The target is the heme-binding domain of cytochrome b5 from Oryza sativa subsp. japonica.

Target sequence: KKVYTLEEVAKHNSKDDCWLIIGGKVYNVSKFLEDHPGGDDVLLSSTGKDATDDFEDVGHSTTARAMMDEYYVGDID

Starting antibody Fv, numbered sequentially along each chain: VH: QVQLQESGPGLVKPSQTLSLTCSFSGFSSSVSSLAFGWIRQPSGKGLEWLAHILSGDLKRYNPSLKSRLTISKDTSKNQVSLKITSVTAADTAVYFCARLNSIAGVFSSWGQGTLVTVSS VL: DIQMTQSTSSLSASVGDRVTITCRASQSIKNSLNWYQQKPGKAVKLLIYWADSLLSGVPSRFSGSGSGTDYTLTISSLQQEDFATYFCQQTRGSTWTFGQGTKLEIK

Predicted starting complex, target first:
Amino acid sequence: KKVYTLEEVAKHNSKDDCWLIIGGKVYNVSKFLEDHPGGDDVLLSSTGKDATDDFEDVGHSTTARAMMDEYYVGDID
Amino acid sequence: QVQLQESGPGLVKPSQTLSLTCSFSGFSSSVSSLAFGWIRQPSGKGLEWLAHILSGDLKRYNPSLKSRLTISKDTSKNQVSLKITSVTAADTAVYFCARLNSIAGVFSSWGQGTLVTVSS
Amino acid sequence: DIQMTQSTSSLSASVGDRVTITCRASQSIKNSLNWYQQKPGKAVKLLIYWADSLLSGVPSRFSGSGSGTDYTLTISSLQQEDFATYFCQQTRGSTWTFGQGTKLEIK
Repeated sequence: KKVYTLEEVAKHNSKDDCWLIIGGKVYNVSKFLEDHPGGDDVLLSSTGKDATDDFEDVGHSTTARAMMDEYYVGDID
Repeated sequence: QVQLQESGPGLVKPSQTLSLTCSFSGFSSSVSSLAFGWIRQPSGKGLEWLAHILSGDLKRYNPSLKSRLTISKDTSKNQVSLKITSVTAADTAVYFCARLNSIAGVFSSWGQGTLVTVSS
Repeated sequence: DIQMTQSTSSLSASVGDRVTITCRASQSIKNSLNWYQQKPGKAVKLLIYWADSLLSGVPSRFSGSGSGTDYTLTISSLQQEDFATYFCQQTRGSTWTFGQGTKLEIK
């Protein structure tokens, strides 16, 4: 079980290396970025930081949670 | 609860600049990390996306209107603003602000809209 | 720009009916499609994002489907509160565009 600091996560904020924090968990969403429905600039604006409010705002569909499990890389400190 | 409220002049004369403000509250995140957009609707017609502003002050504009639009965010006042220069009657519409959800790429919460009429 | 066409501008239906509203994109949008509900004097309400993901709190009678260029919103058993105008929106292109809207009216 890997644990990351906010400072470590903040470094992952580029098109080919982008991470999100949702609910205390860290996700590498780099592979999703290319196909992101709103475009890569929109998702990138949330990378390197806590995106819990945006995730909760649209709900927790079973499909969305299953998709995020694919990208899980560890927990936030 | 998340709330957004548009404020505008109601009536603007042709060739003037239209200034709109959206006040928002009920967010747990810092305003600087939130994204917002502006959408308008002429009477009896469809919706037209105008612009959005993302975290880090990154902006995107509808290209057909880009030369006349300015979107900005004032984090100290919890406000997002839109300016449209050189207005004509074609700019008469209800103007909506909305939260742009950056994870989903969608306008998840909208204000009730404010009517702006361009008339001499 | 990607044009979104809702071929039906107005649709009449009765409470309890199954209603389908369609939306066609001028090119593939890879499920980058949202559905909104608008009632007079009310804030526009998001229903569905990513073509088929139902927003939390939206009744399960609403569903979305489609792929590529053709998308649908279905209301399985129409309720009184569902009479409204429905807009689709694509976010795949650099200019985000909406369909013209479909007004759902009481028969």

All structures and binding effects here are predictions, not measurements.

The first variant, heavy S102R, is predicted to bind about as strongly as its parent, the starting design. In CDR-H3, arginine keeps serine's backbone hydrogen bonds to target H36 and D54 and adds a salt bridge to D54. The charges match, but with no evident benefit, so serine stays.

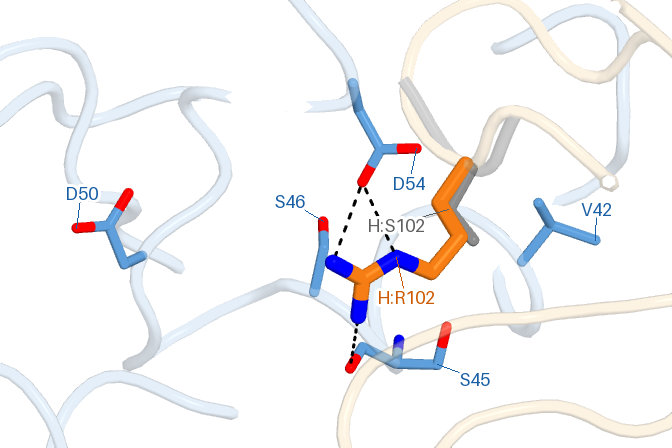
Heavy S102R, with the old side chain gray, the new one orange, and target V42, S45, S46 and D54 blue. Throughout, dashed lines are the polar contacts of just the one model drawn; the text follows the consensus of the predictions, so the two can differ.

From what the model says, heavy S55A+L58K likely has little effect on binding. In CDR-H2, alanine still rests against target S45 but lacks the hydroxyl that bonded to K49. Heavy L58 only grazes target D41, and lysine finds no lasting partner. Neither mutation is kept.

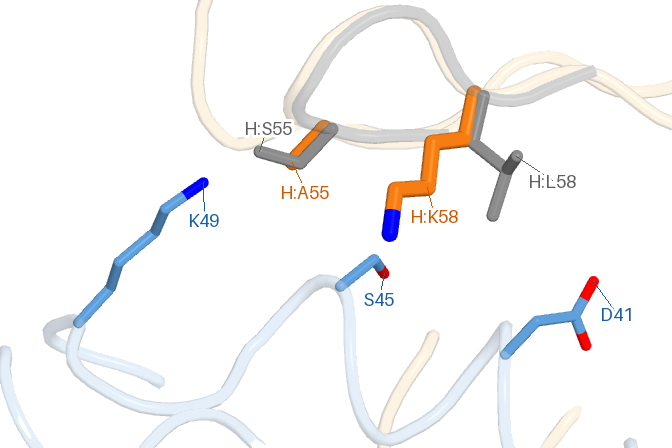
Heavy S55A+L58K beside target D41, S45 and K49.

With heavy N101V, the predicted interaction is undermined. This CDR-H3 asparagine hydrogen-bonds to target D57 and the backbone of D54. Valine covers the same patch but makes neither bond, which probably leaves the acidic surface short of a polar partner. The parent stands.

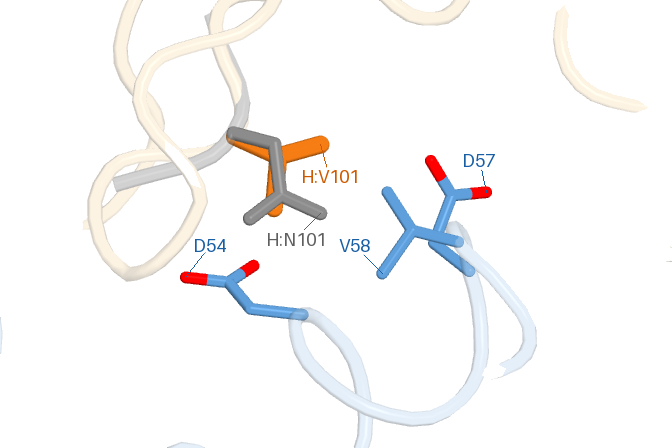
Heavy N101V beside target D54, D57 and V58.

The computed affinity of heavy L58A + light S56T seems about the same as the parent's. Alanine gives up a marginal contact with target D41, while threonine in CDR-L2 skims target V58 and G59 just as serine does. Both positions look peripheral, and neither mutation is retained.

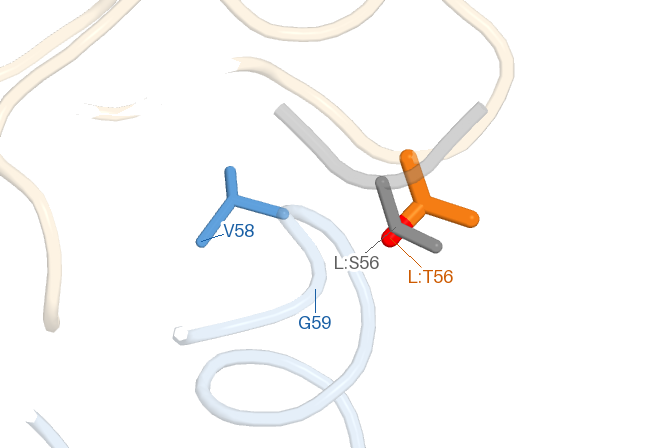
Light S56T near target V58 and G59.

If heavy S28M+G105P + light S56N is made, binding is expected to be comparable. Methionine bonds to target D53 through its backbone, and asparagine reaches target H60. Proline settles against target G39, while heavy S102 and I103 lose their backbone bonds to target H36. Gains and losses may cancel, and the parent remains.

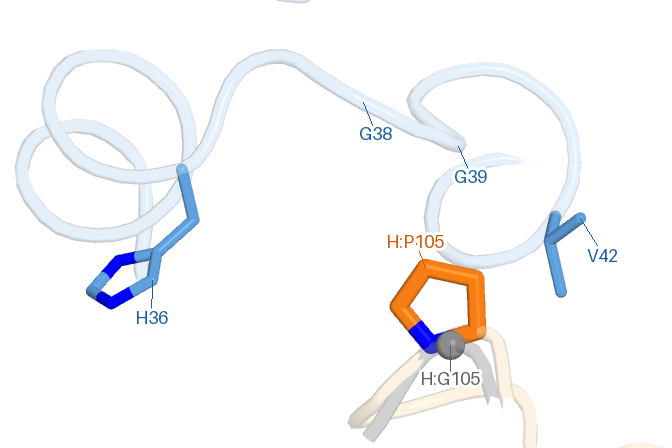
Heavy G105P among target H36, G38, G39 and V42.

The heavy N101R+S108A variant is predicted to bind about as strongly as the parent. Alanine drops a hydrogen bond to target D57, but arginine forms salt bridges with D53 and D57. Unlike valine, it preserves a polar link to the acidic patch, which may be why it is tolerated. The pair is not kept.

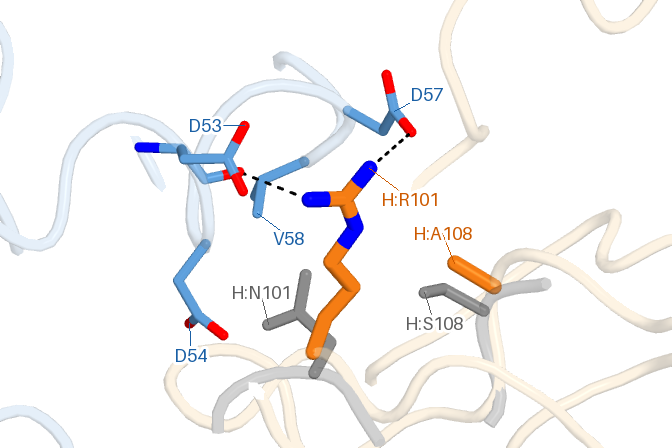
Heavy N101R+S108A beside target D53, D54, D57 and V58.

According to the model, heavy N101H likely diminishes binding. Histidine bonds to the backbone of target D54 and F55 but not to D57, and nearby heavy I103 loses its packing against target A51 and D54. Asparagine stays. Across the three replacements, a polar bond to target D57 seems the best explanation of what this position needs.

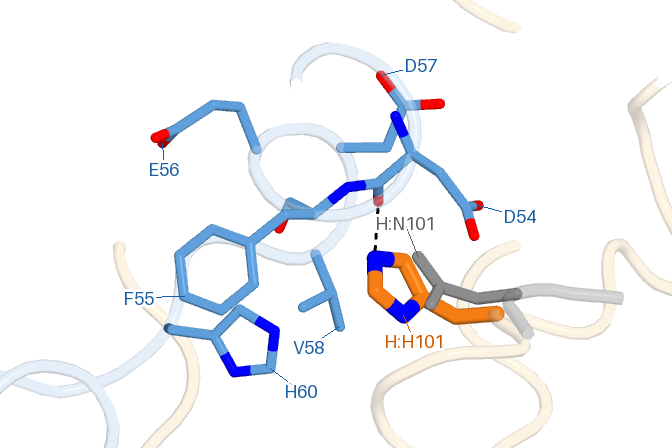
Heavy N101H beside target D54, F55, D57 and V58.

With heavy S29L, the predicted interaction is reinforced. Serine in CDR-H1 hydrogen-bonds to target D53, whereas leucine merely brushes it, and heavy S28 loses its own bond there too. These contacts do not explain the gain. The variant becomes the parent.

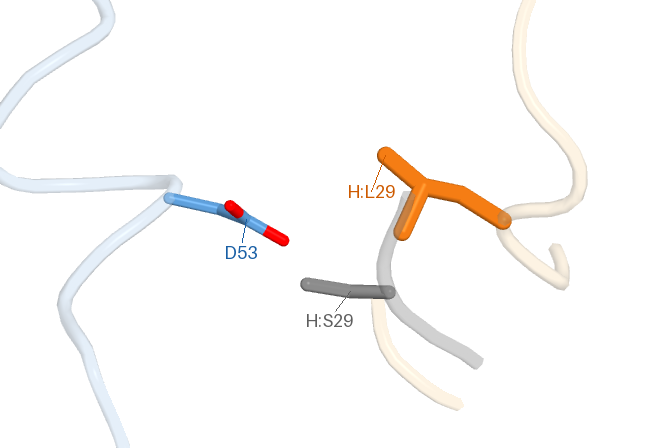
Heavy S29L near target D53.

The modelled affinity of heavy S55R+I103L appears higher than the parent's. Arginine trades serine's bonds to target S45 and K49 for one to the D50 backbone, and lies along S45, S46 and K49 despite the lysine's like charge. Leucine keeps isoleucine's contacts with target H36, A51 and D54 and also reaches F55. Broader packing may be responsible, though neither mutation can be credited alone. Both carry forward.

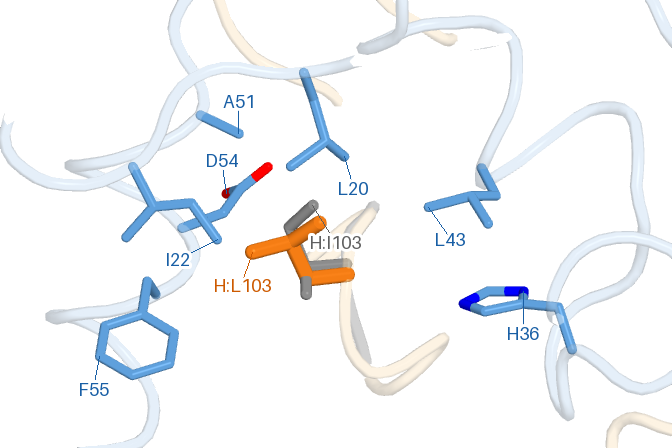
Heavy I103L among target H36, A51, D54 and F55.

If heavy G105P + light S32T is made, binding is expected to be poorer. With proline, CDR-H3 again loses its backbone bonds to target H36. In CDR-L1, threonine loses serine's packing and hydrogen bond at target P37. Since proline is tolerated in an earlier combination, the light-chain loss may matter, but it is not isolated. Both are set aside.

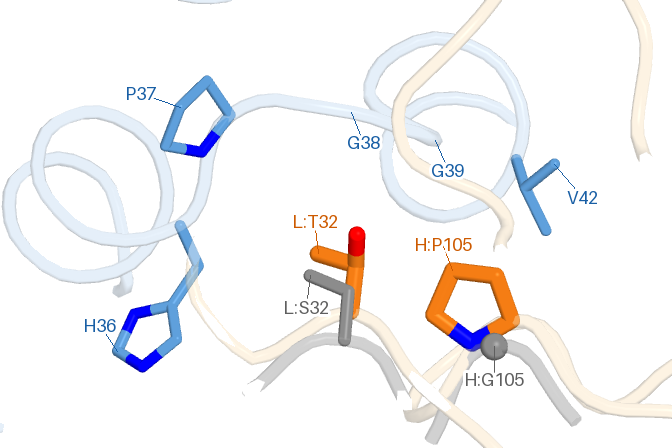
Heavy G105P + light S32T around target H36, P37, G38 and G39.

The heavy L29S+V31S+A35I variant is predicted to bind more strongly than the parent. Heavy position 29 returns to serine and leaves target D53. Heavy S31, where valine had no stable contact, now lies against target D50 and T52 and pairs its backbone with those of D53 and D54. Isoleucine reaches target S45, which alanine did not. CDR-H1 seems to reseat as a whole, and all three mutations enter the new parent.

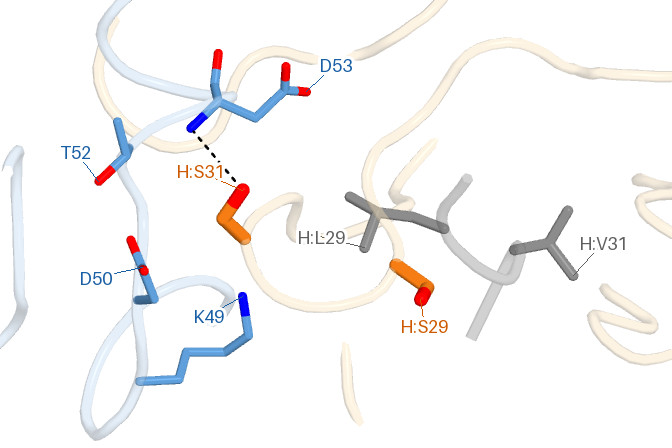
Heavy L29S+V31S near target D50, T52 and D53, with the old binder laid onto the new pose.

The model suggests that heavy S102G likely leaves binding about unchanged. Glycine gives up serine's hydrogen bonds to target H36, S46 and D54, while heavy S33 picks up a bond to target D54 and heavy L103 meets target S46. Neighbours may be compensating. The parent keeps serine.

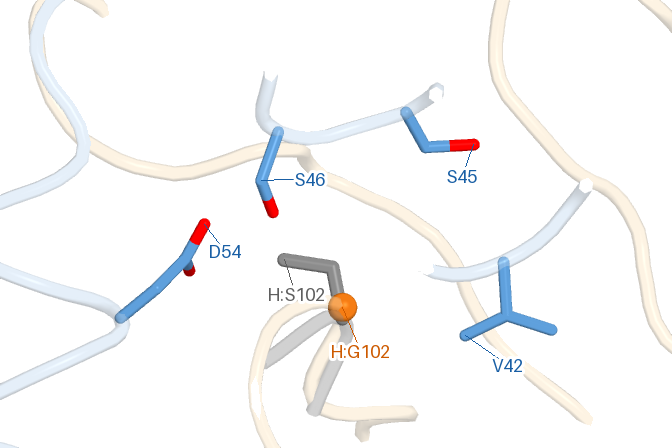
Heavy S102G beside target V42, S45, S46 and D54.

With heavy L54A+L103T + light Y49M, the predicted interaction is severely undermined. Alanine loses leucine's hold on target D41 and V42. Threonine keeps target F55 and bonds to H60, but no longer covers A51 and D54. Methionine retains tyrosine's contact with target V58 and adds H60. Shrinking two hydrophobic side chains is a plausible cause, although the effects cannot be separated. None is kept.

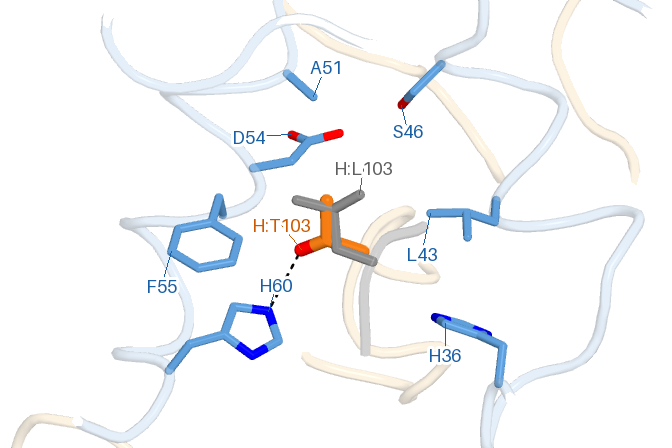
Heavy L103T among target H36, A51, D54, F55 and H60.

The computed affinity of heavy R55Q + light T91V seems lower than the parent's. Glutamine holds target S45 but loses arginine's bond to the T47 backbone. In CDR-L3, valine sits against target P37 and G38 without the hydroxyl that bonded to the P37 backbone. Either lost bond could matter, and the parent stands.

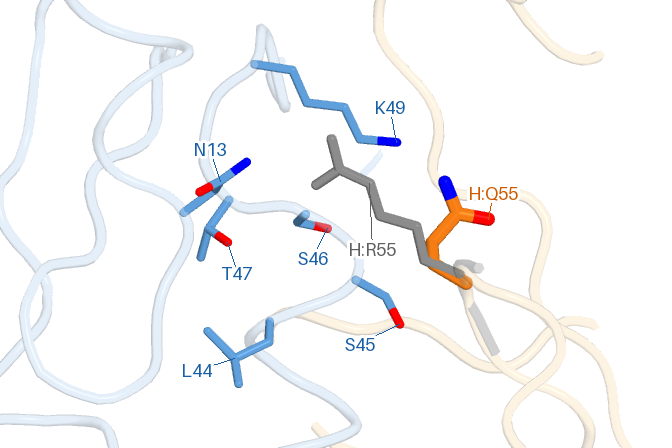
Heavy R55Q beside target S45, S46, T47 and K49.

If light Y49T is made, binding is expected to be poorer. This framework tyrosine leans on target V58, whereas the shorter threonine makes no lasting contact. Light S32 also loses its bond to target P37. The position probably needs enough reach to cover the target's valine, so tyrosine stays.

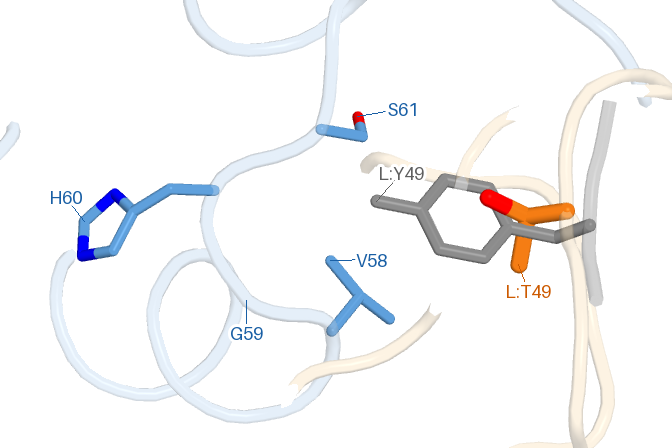
Light Y49T near target V58, G59 and H60.

The heavy S30T+S102M+G105L variant is predicted to bind far less strongly than the parent. Threonine, like serine, only skims target D50. Methionine reaches target L20 and A51 but forfeits serine's bonds to H36 and S46. Leucine presses on target F32, H36, G39 and V42, where glycine made only glancing contacts. Meanwhile, CDR-H1 loses contacts with target D50 and D53, suggesting that the added bulk disturbs the wider fit. The parent is retained.

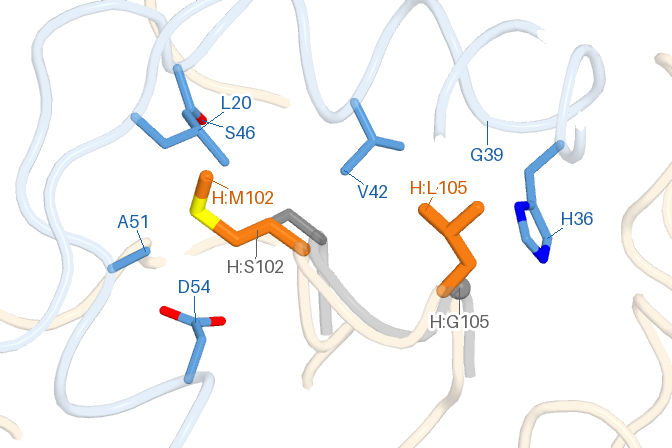
Heavy S102M+G105L among target L20, H36, V42, S46 and D54.

The best design is therefore the last parent, which carries heavy V31S+A35I+S55R+I103L and an unchanged light chain. It is predicted to bind far better than the start, with a confidently modelled interface.

Final sequence: VH: QVQLQESGPGLVKPSQTLSLTCSFSGFSSSSSSLIFGWIRQPSGKGLEWLAHILRGDLKRYNPSLKSRLTISKDTSKNQVSLKITSVTAADTAVYFCARLNSLAGVFSSWGQGTLVTVSS VL: DIQMTQSTSSLSASVGDRVTITCRASQSIKNSLNWYQQKPGKAVKLLIYWADSLLSGVPSRFSGSGSGTDYTLTISSLQQEDFATYFCQQTRGSTWTFGQGTKLEIK

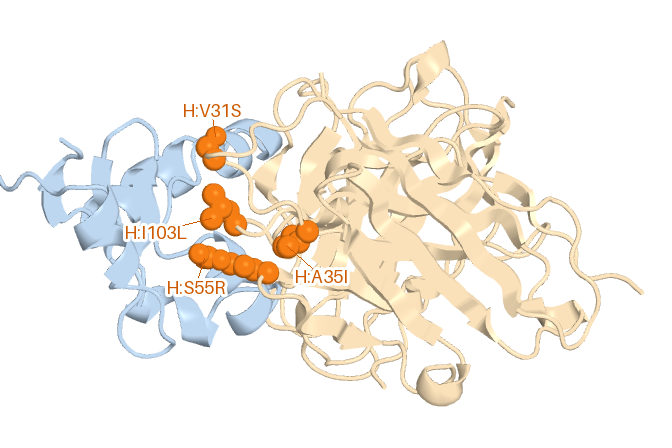
The final complex, with the target pale blue, the binder pale orange and the side chains that differ from the start as orange spheres.

The predictions favor a binder that meets the target's acidic D53, D54 and D57 with positive and polar groups. Heavy R99 supplies salt bridges, heavy N101 bonds to target D57, and a small heavy S31 accompanies close backbone pairing by CDR-H1. Heavy R60 pairs with target D41, while heavy R55 and the hydroxyl-bearing light S32 and T91 bond to target backbone at T47 and P37.

They also favor substantial hydrophobic or aromatic side chains around these bonds: heavy I35 on target S45, heavy L54 on target V42, heavy L103 on target A51 and F55, light Y49 on target V58, and light W50 and W96 around target P37 and G38. They disfavor losing the polar link from heavy 101 to target D57 or shortening light Y49. On the less direct evidence of combined mutations, they also disfavor shrinking heavy L54 and L103, giving up the bonds to target backbone, and crowding heavy 102 and 105 with bulky hydrophobic residues together.